A tyrosine on a target loop sits beside a hydrophobic patch at this site, with an acidic stretch and an arginine-bearing loop nearby. The target is a putative bacterial acyltransferase, and the binder is a helical minibinder of 93 residues. All structures here were predicted, and every binding outcome was computed from them rather than measured.

Target sequence: MPDGWTLKAFHEFSLDELYSVLQARSRVFVVEQDCAYLDLDDADQQALHLCYWEHNQLLGYLRILPAGATFDECSIGRVLTSETARARGLGKQIMQRAIDECRKRFPKQRLRIGAQNYLRAFYASLGFVADSDVYDEDGIPHVEMVLQL

Starting binder: MKRESRHKLRRYIFTGLTQLEFFYEELRDFFDRLSELANIVVSDDFNLEIFREMKKELKEILEDAKKLPDEYIDFKDFMKDLFEIYKELLKEQ

Predicted structure:
């Protein structure tokens, strides 16, 4: 696996890269969050996958989805960092890189995310603005937010 | 204490920590302290006395979080909501 930043379509992954991505998502979203759901939702095949690697380890990840995949707009989801990558500023870096890629690929569109409400100030610092009421999802407040590309 | 309520508290803590620690690099000490509490909540030895004893540690974490600069308002709000959840679950006992 390469060191540093990679941005790959689903079909550009090696098997080892794909396995590492899916393992990290399972570890974070299913096991750590104690939430049984089908994380492999068939959106991955049309996504661009932004990864940060060090020493064969995935340290940061997200997927970029085109308009129509999950929202009418393009979107970003499955944002995570590994435990060993925390305290390094990687979360803001990966989000900014993803936004920059969206500006190149989807100019003049809106970028929509479903955010947990207690990340509202963080996403606002990146230029997102709330575009829904706050709503509960399984006891955790959420808000949809948009960024004009 | 009901098993469902214990798991709700743990899930709220870990869901919040996963997202907040990803973006807020200076919160590692807070996350370690909260993770320890979340693991205690689902331990086999957990009981109401242990739950009541958690109040002191949760309040200390909350007071420490209030000292953070305003750029950490997301985490401050998370801690306020967490402490309210704790108090509500304690009243149910």
């Amino acid at each position: 696996m390469p060191d540093g930043w990679t941005l790959k379509a689903f079909h550009e992954f090696s098997l080892d890269e794909l396995y590492s991505v899916l393992q990290a998502r399972s570890r974070v979203f299913v096991v750590e969050q104690d939430c049984a759901y089908l994380d492999l939702d068939d959106a991955d095949q049309q996504a661009l996958h932004l990864c940060y690697w060090e020493h064969n380890q995935l340290l940061g990840y997200l997927r970029i989805l085109p308009a129509g995949a999950t929202f009418d707009e393009c979107s970003i989801g499955r944002v995570l960092t590994s435990e060993t990558a925390r305290a390094r500023g990687l979360g803001k870096q990966i989000m900014q890189r993803a936004i920059d890629e969206c500006r190149k690929r989807f100019p003049k569109q809106r970028l929509r995310i479903g955010a947990q409400n207690y990340l509202r100030a963080f996403y606002a610092s990146l230029g997102f603005v709330a575009d829904s009421d706050v709503y509960d999802e399984d006891g955790i407040p959420h808000v949809e937010m948009v960024l004009q590309l | 204490m009901k098993r469902e309520s214990r798991h709700k508290l743990r899930r709220y803590i870990f869901t919040g920590l996963t997202q907040l620690e990803f973006f807020y690099e200076e919160l590692r000490d807070f996350f370690d302290r909260l993770s320890e509490l979340a693991n205690i909540v689902v331990s086999d030895d957990f009981n109401l006395e242990i739950f009541r004893e958690m109040k002191k540690e949760l309040k200390e974490i909350l007071e420490d979080a209030k000292k953070l600069p305003d750029e950490y308002i997301d985490f401050k709000d998370f801690m306020k909501d967490l402490f309210e959840i704790y108090k509500e679950l304690l009243k149910e006992q």

Each mutant was compared with the parent, meaning the best design up to that point.

The first mutant changed R to Y at position 11 and E to W at position 25. Binder R11 had touched target C35 and hydrogen-bonded to the D138 backbone, while E25 lay against target A87. Predicted binding was greatly reduced. No reliable pose emerged, leaving the cause open.

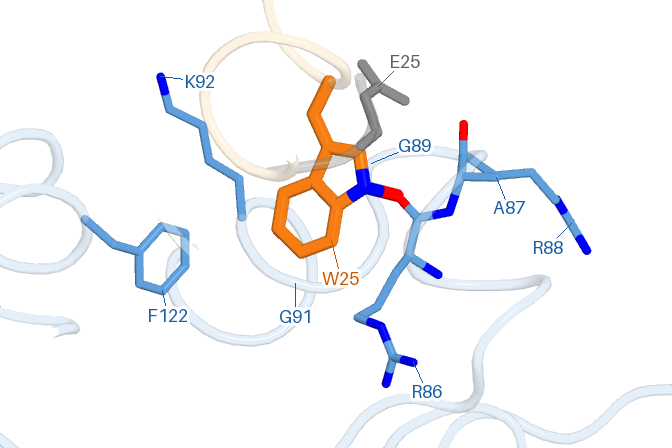
E to W at position 25, with the old side chain gray, the new one orange and target residues, including R86, A87 and R88, blue. Only one of the repeated predictions is pictured each time, with dashes for its possible hydrogen bonds; the text counts only contacts that most of the models share.

Next came F to N at position 14, which had grazed target E32, and F to L at position 78, which had rested on target Y118. The pair was predicted to impair binding. The binder could not be placed with confidence, so lost aromatic packing is only a guess.

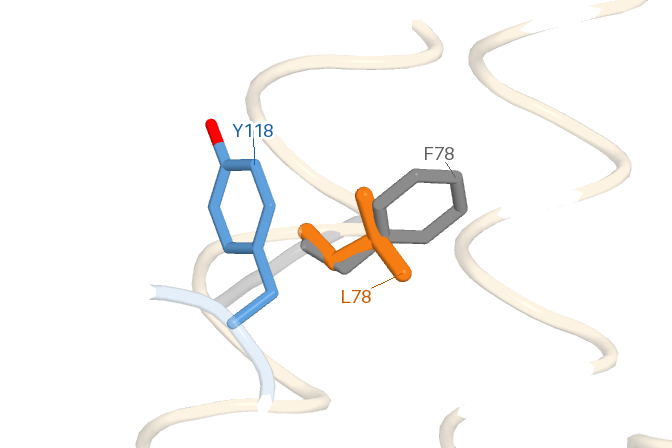
F to L at position 78, with target Y118.

E to S at position 21 replaced a salt-bridge partner of target R86, and D to N at position 77 altered a residue without lasting contacts. Computed binding went up sharply, and this mutant became the parent. S21 hydrogen-bonded to R86, while binder H7, R11 and T15 gained contacts with target Q33 or D34. A smaller residue may have let helix 1 settle, though neither substitution was tested alone.

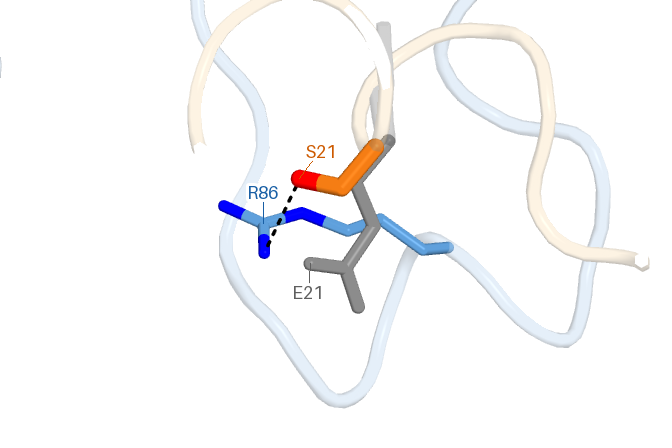
E to S at position 21, with target R86.

Q to V at position 19 came with F to M at position 23. Q19 had touched target Q116, and F23 had covered the target patch of V79, G91, L119 and F122. The mutant was predicted to bind far more weakly. In a shifted pose, V19 met L119 and M23 reached only F122, suggesting poorer coverage of the patch.

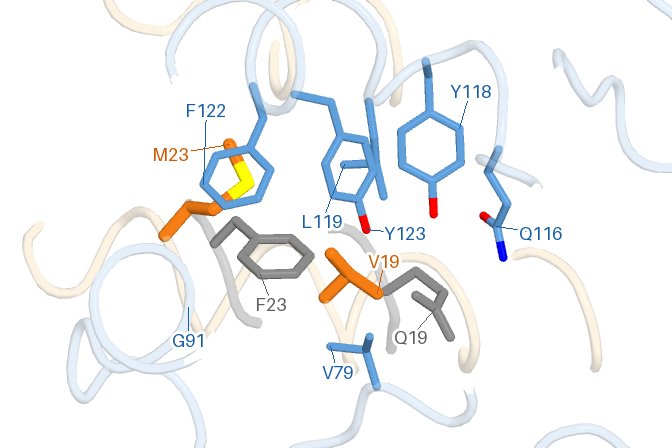
F to M at position 23 and Q to V at position 19, with target V79, Q116, L119 and F122.

Another mutant changed F to D at position 23, on that same patch, and F to Y at position 78, against target Y118. By the model, it was much less likely to bind. Y78 kept its partner, but D23 touched only target G89. A carboxylate probably suited the hydrophobic surface badly.

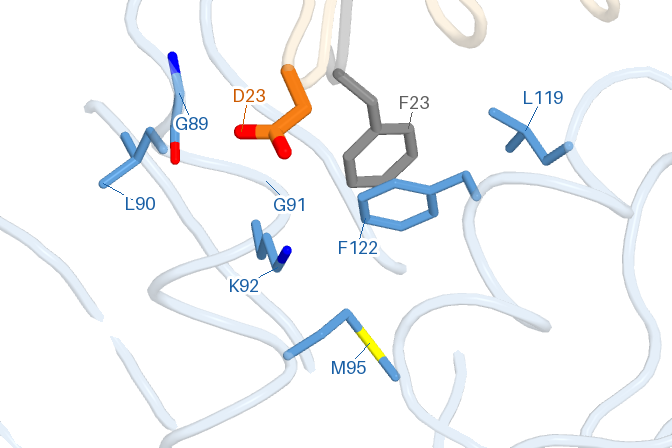
F to D at position 23, with target G89, G91, L119 and F122.

Q to V at position 19, beside target Q116, was then paired with Y to G at position 24, which had leaned on target F122. Predicted binding was improved, and both substitutions were kept. The pose shifted, with V19 against target Y118 and L119 and G24 skimming the target loop from A87 to G89. Glycine may have eased the rearrangement; V19 had also appeared in a losing mutant, so it guaranteed nothing.

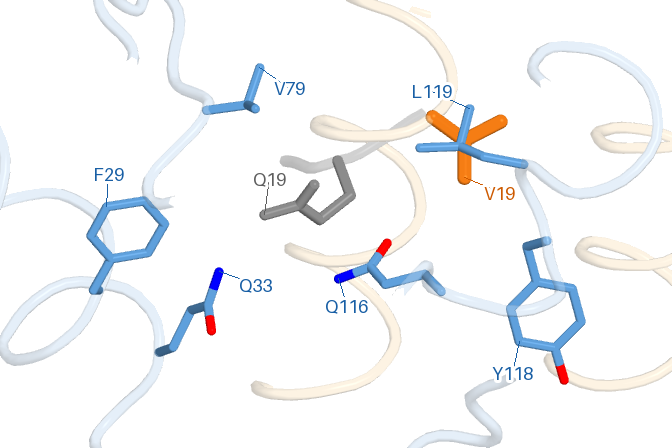
Q to V at position 19, with target Q116, Y118 and L119.

H to Y at position 7 accompanied G to Q at position 24. H7 had hydrogen-bonded to the side chain and backbone of target D34, and G24 had brushed the A87 loop. Computed binding went down. Y7 touched D34 without those bonds and Q24 found no stable partner, so lost bonding or lost flexibility could be responsible.

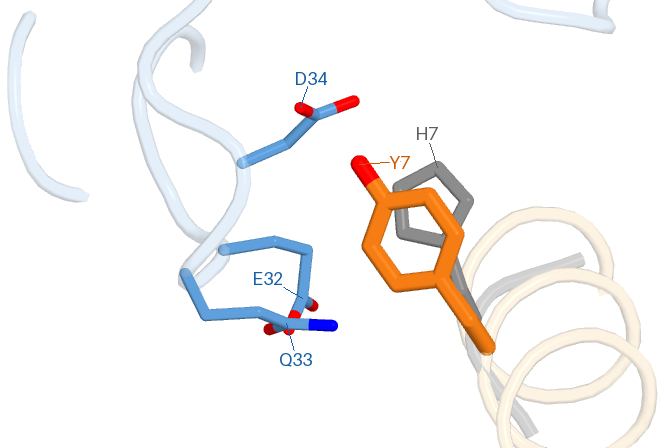
H to Y at position 7, with target E32, Q33 and D34.

In helix 2, F to H at position 31 was combined with A to Y at position 38. F31 had lain against target R86 and A87, while A38 had no regular contact. The pair was predicted to improve binding and was carried forward. H31 kept the same neighbors, and Y38 reached target E32 and hydrogen-bonded to its backbone. That added reach is a plausible, though unisolated, cause.

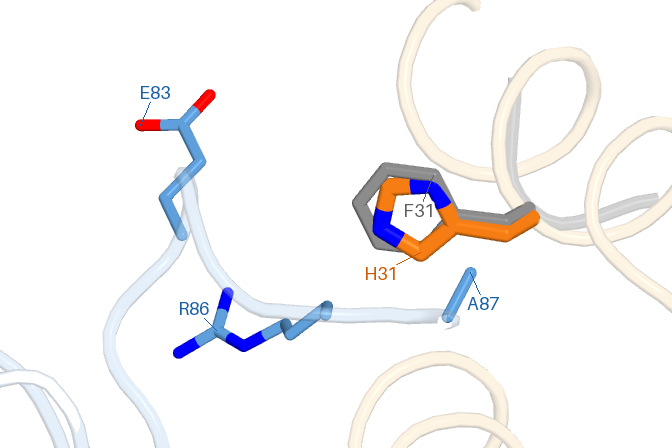
F to H at position 31, with target E83, R86 and A87.

R to G at position 28 was tried with F to R at position 78. R28 had bonded to the target A87 backbone, and F78 had contacted Y118. Predicted binding was reduced. G28 scarcely reached A87, while R78 stayed on Y118. The missing bond, a looser helix or the lost ring could each have contributed.

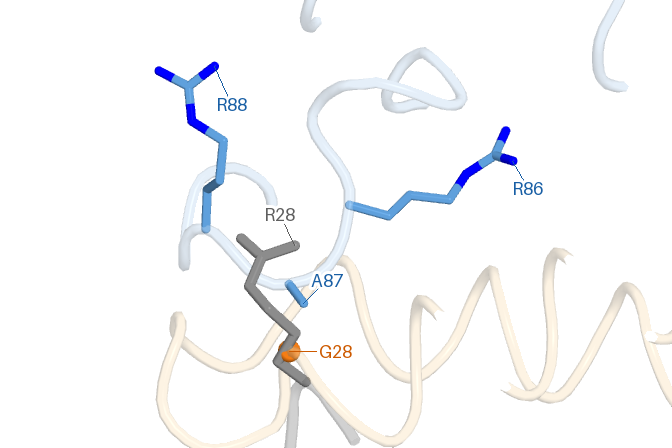
R to G at position 28, with target R86, A87 and R88.

Then came F to G at position 22 and F to W at position 23. In this parent it was F22 that covered target V79, G91, L119 and F122, while F23 made a backbone hydrogen bond with target G89. The mutant was predicted to bind more weakly. W23 preserved that bond, but G22 made only glancing contacts, which points to the vacated patch.

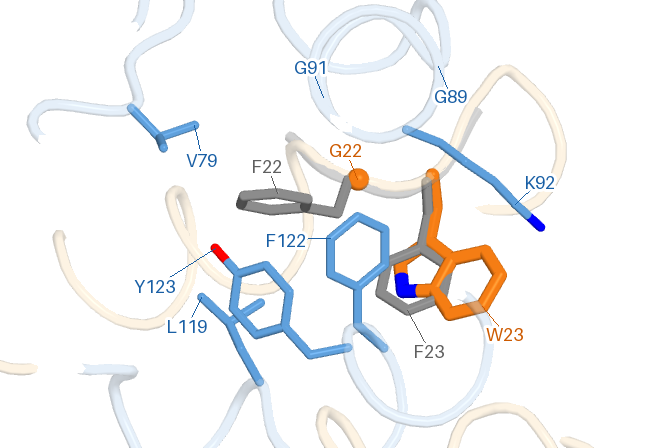
F to G at position 22 and F to W at position 23, with target V79, G89, L119 and F122.

Y to L at position 12, which had touched target Y118 and I140, went with H to Y at position 31, beside target R86 and A87. Predicted binding was essentially unchanged, and the parent stayed. L12 only brushed I140, and Y31 kept both neighbors. New contacts, including binder T18 with target Q116, may have offset any loss.

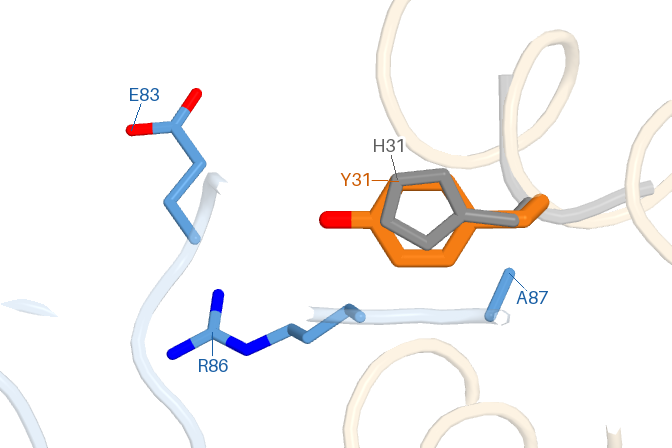
H to Y at position 31, with target E83, R86 and A87.

R to H at position 10 was joined by F to Y at position 14. R10 had formed a salt bridge with target D34 and bonded to the V31 backbone; F14 had sat among target V28, E32, Q33 and R86. Computed binding held about level, and neither was kept. H10 bonded to the E32 backbone and Y14 to E32 and R86, perhaps compensating for the salt bridge.

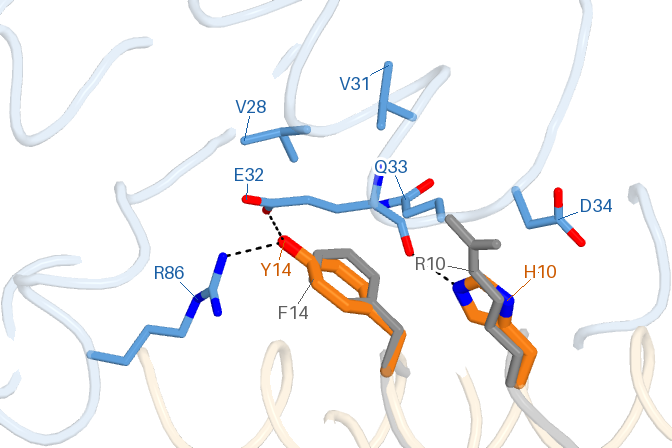
F to Y at position 14 and R to H at position 10, with target V31, E32, D34 and R86.

In helix 4, D to F at position 74 came with F to V at position 78, the neighbor of target Y118. D74 had touched target Y118, L119 and A121 and hydrogen-bonded to the backbone of A121 and F122. Computed binding fell steeply. V78 still met Y118, and F74 touched A121 and F122 without the bonds. Aspartate probably capped the start of this target helix, which phenylalanine cannot do.

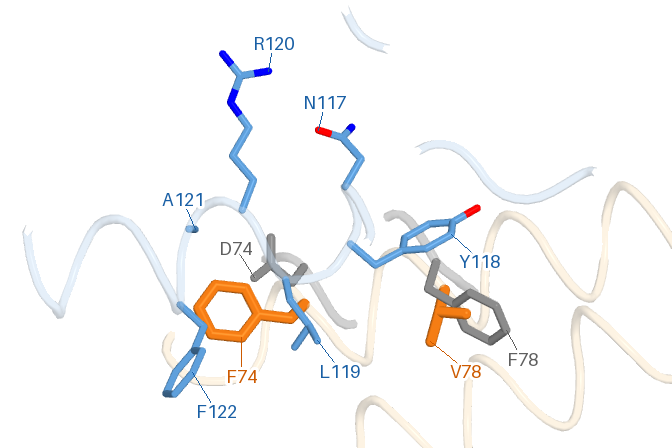
D to F at position 74 and F to V at position 78, with target Y118, A121 and F122.

Y to L at position 38 and D to L at position 74 replaced side chains bonded to the target backbone, the first at E32 and the second at A121 and F122. The pair was predicted to impair binding severely. L38 lost steady contact, and L74 touched only A121. Leucine's inability to make those bonds is the likely explanation.

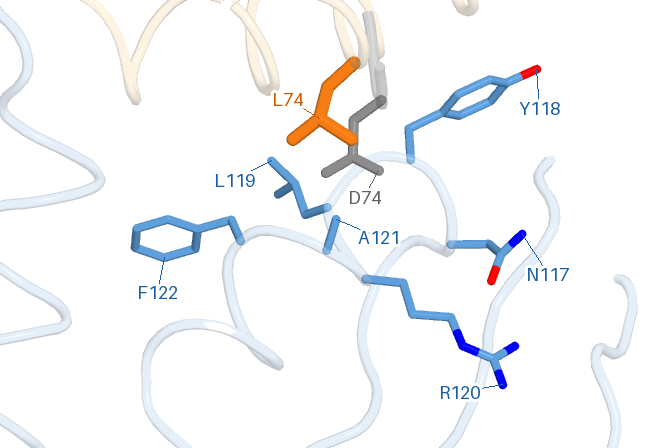
D to L at position 74, with target Y118, A121 and F122.

Y to F at position 12, against target Y118 and I140, was combined with G to V at position 24, lightly touching the target's A87 loop. Predicted binding was greatly reduced. F12 kept both partners and V24 met target G89, but binder E25 lost its backbone bond with A87. A branched residue may have distorted the binder loop, though the missing hydroxyl cannot be excluded.

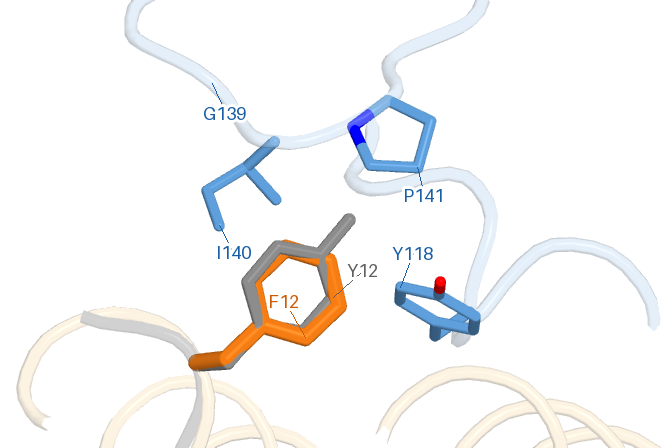
Y to F at position 12, with target Y118 and I140.

R to Q at position 10, the partner of target V31 and D34, came with I to L at position 13, which had no persistent contact. The mutant was predicted to bind about as well as the parent, which was retained. Q10 touched D34 and bonded to the target E32 backbone, and L13 remained uninvolved. A neutral hydrogen-bond donor apparently sufficed.

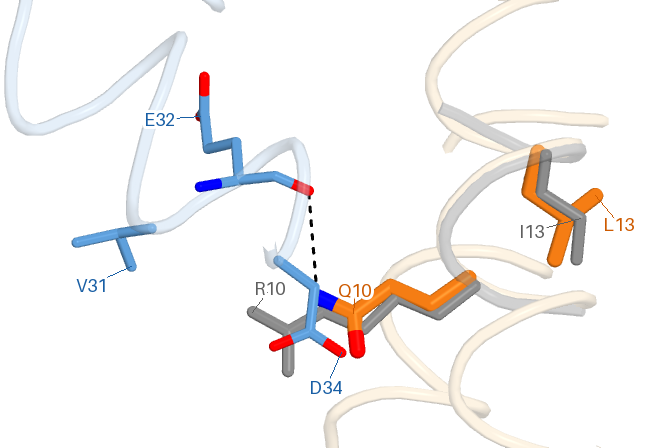
R to Q at position 10 and I to L at position 13, with target V31, E32 and D34.

R to E at position 10, again facing target D34, was paired with H to Q at position 31, on target R86 and A87. By the model, this mutant was less likely to bind. Q31 kept its neighbors, but E10 put a negative charge near D34, and binder Y38 lost its packing against target E32. Repulsion would fit the tolerance of H and Q at position 10.

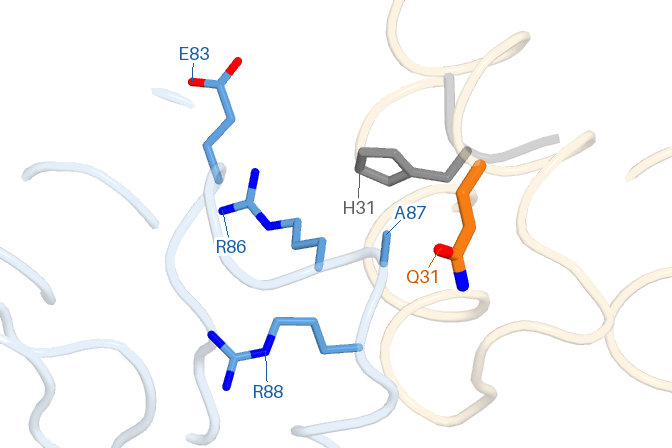
H to Q at position 31, with target R86 and A87.

F to H at position 14, among target V28, E32, Q33 and R86, accompanied D to N at position 74, bonded to the target's A121 and F122 backbone. Computed binding went down. H14 bonded to E32 but left V28 and R86, while N74 kept its packing without the backbone bonds. Either loss could have mattered.

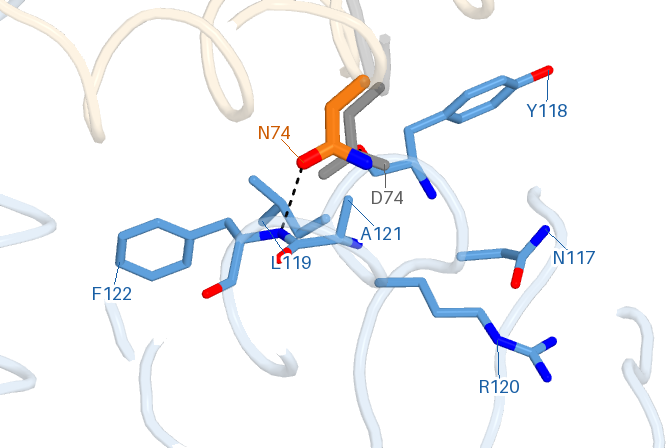
D to N at position 74, with target Y118, L119, A121 and F122.

The best design carried V19, S21, G24, H31, Y38 and N77, and was predicted to bind far more tightly than the start.

Its sequence: MKRESRHKLRRYIFTGLTVLSFFGEELRDFHDRLSELYNIVVSDDFNLEIFREMKKELKEILEDAKKLPDEYIDFKNFMKDLFEIYKELLKEQ

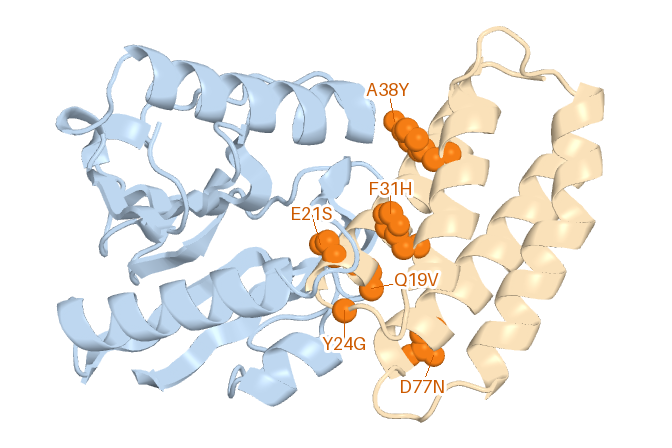
The final complex, with the target pale blue, the binder pale orange and side chains that differ from the start as orange spheres.

Since substitutions came in pairs, the preferences at single positions remain inferences. The predictions favor a large hydrophobic ring on the target's V79, L119 and F122 patch, finally supplied by binder F22, and aspartate at position 74 to accept hydrogen bonds from the target backbone. Binder V19 and F78 provide nonpolar packing around target Y118. Small residues suit the end of helix 1 and the following loop, with serine at 21 and glycine at 24. Along the target's acidic stretch, the predictions favor hydrogen-bond donors (H7, Y38, and R, H or Q at 10), with F or Y at 14.

They disfavor an acid facing target D34, a small or charged residue on the hydrophobic patch, a larger residue at 24 and, especially, a hydrophobic replacement for D74.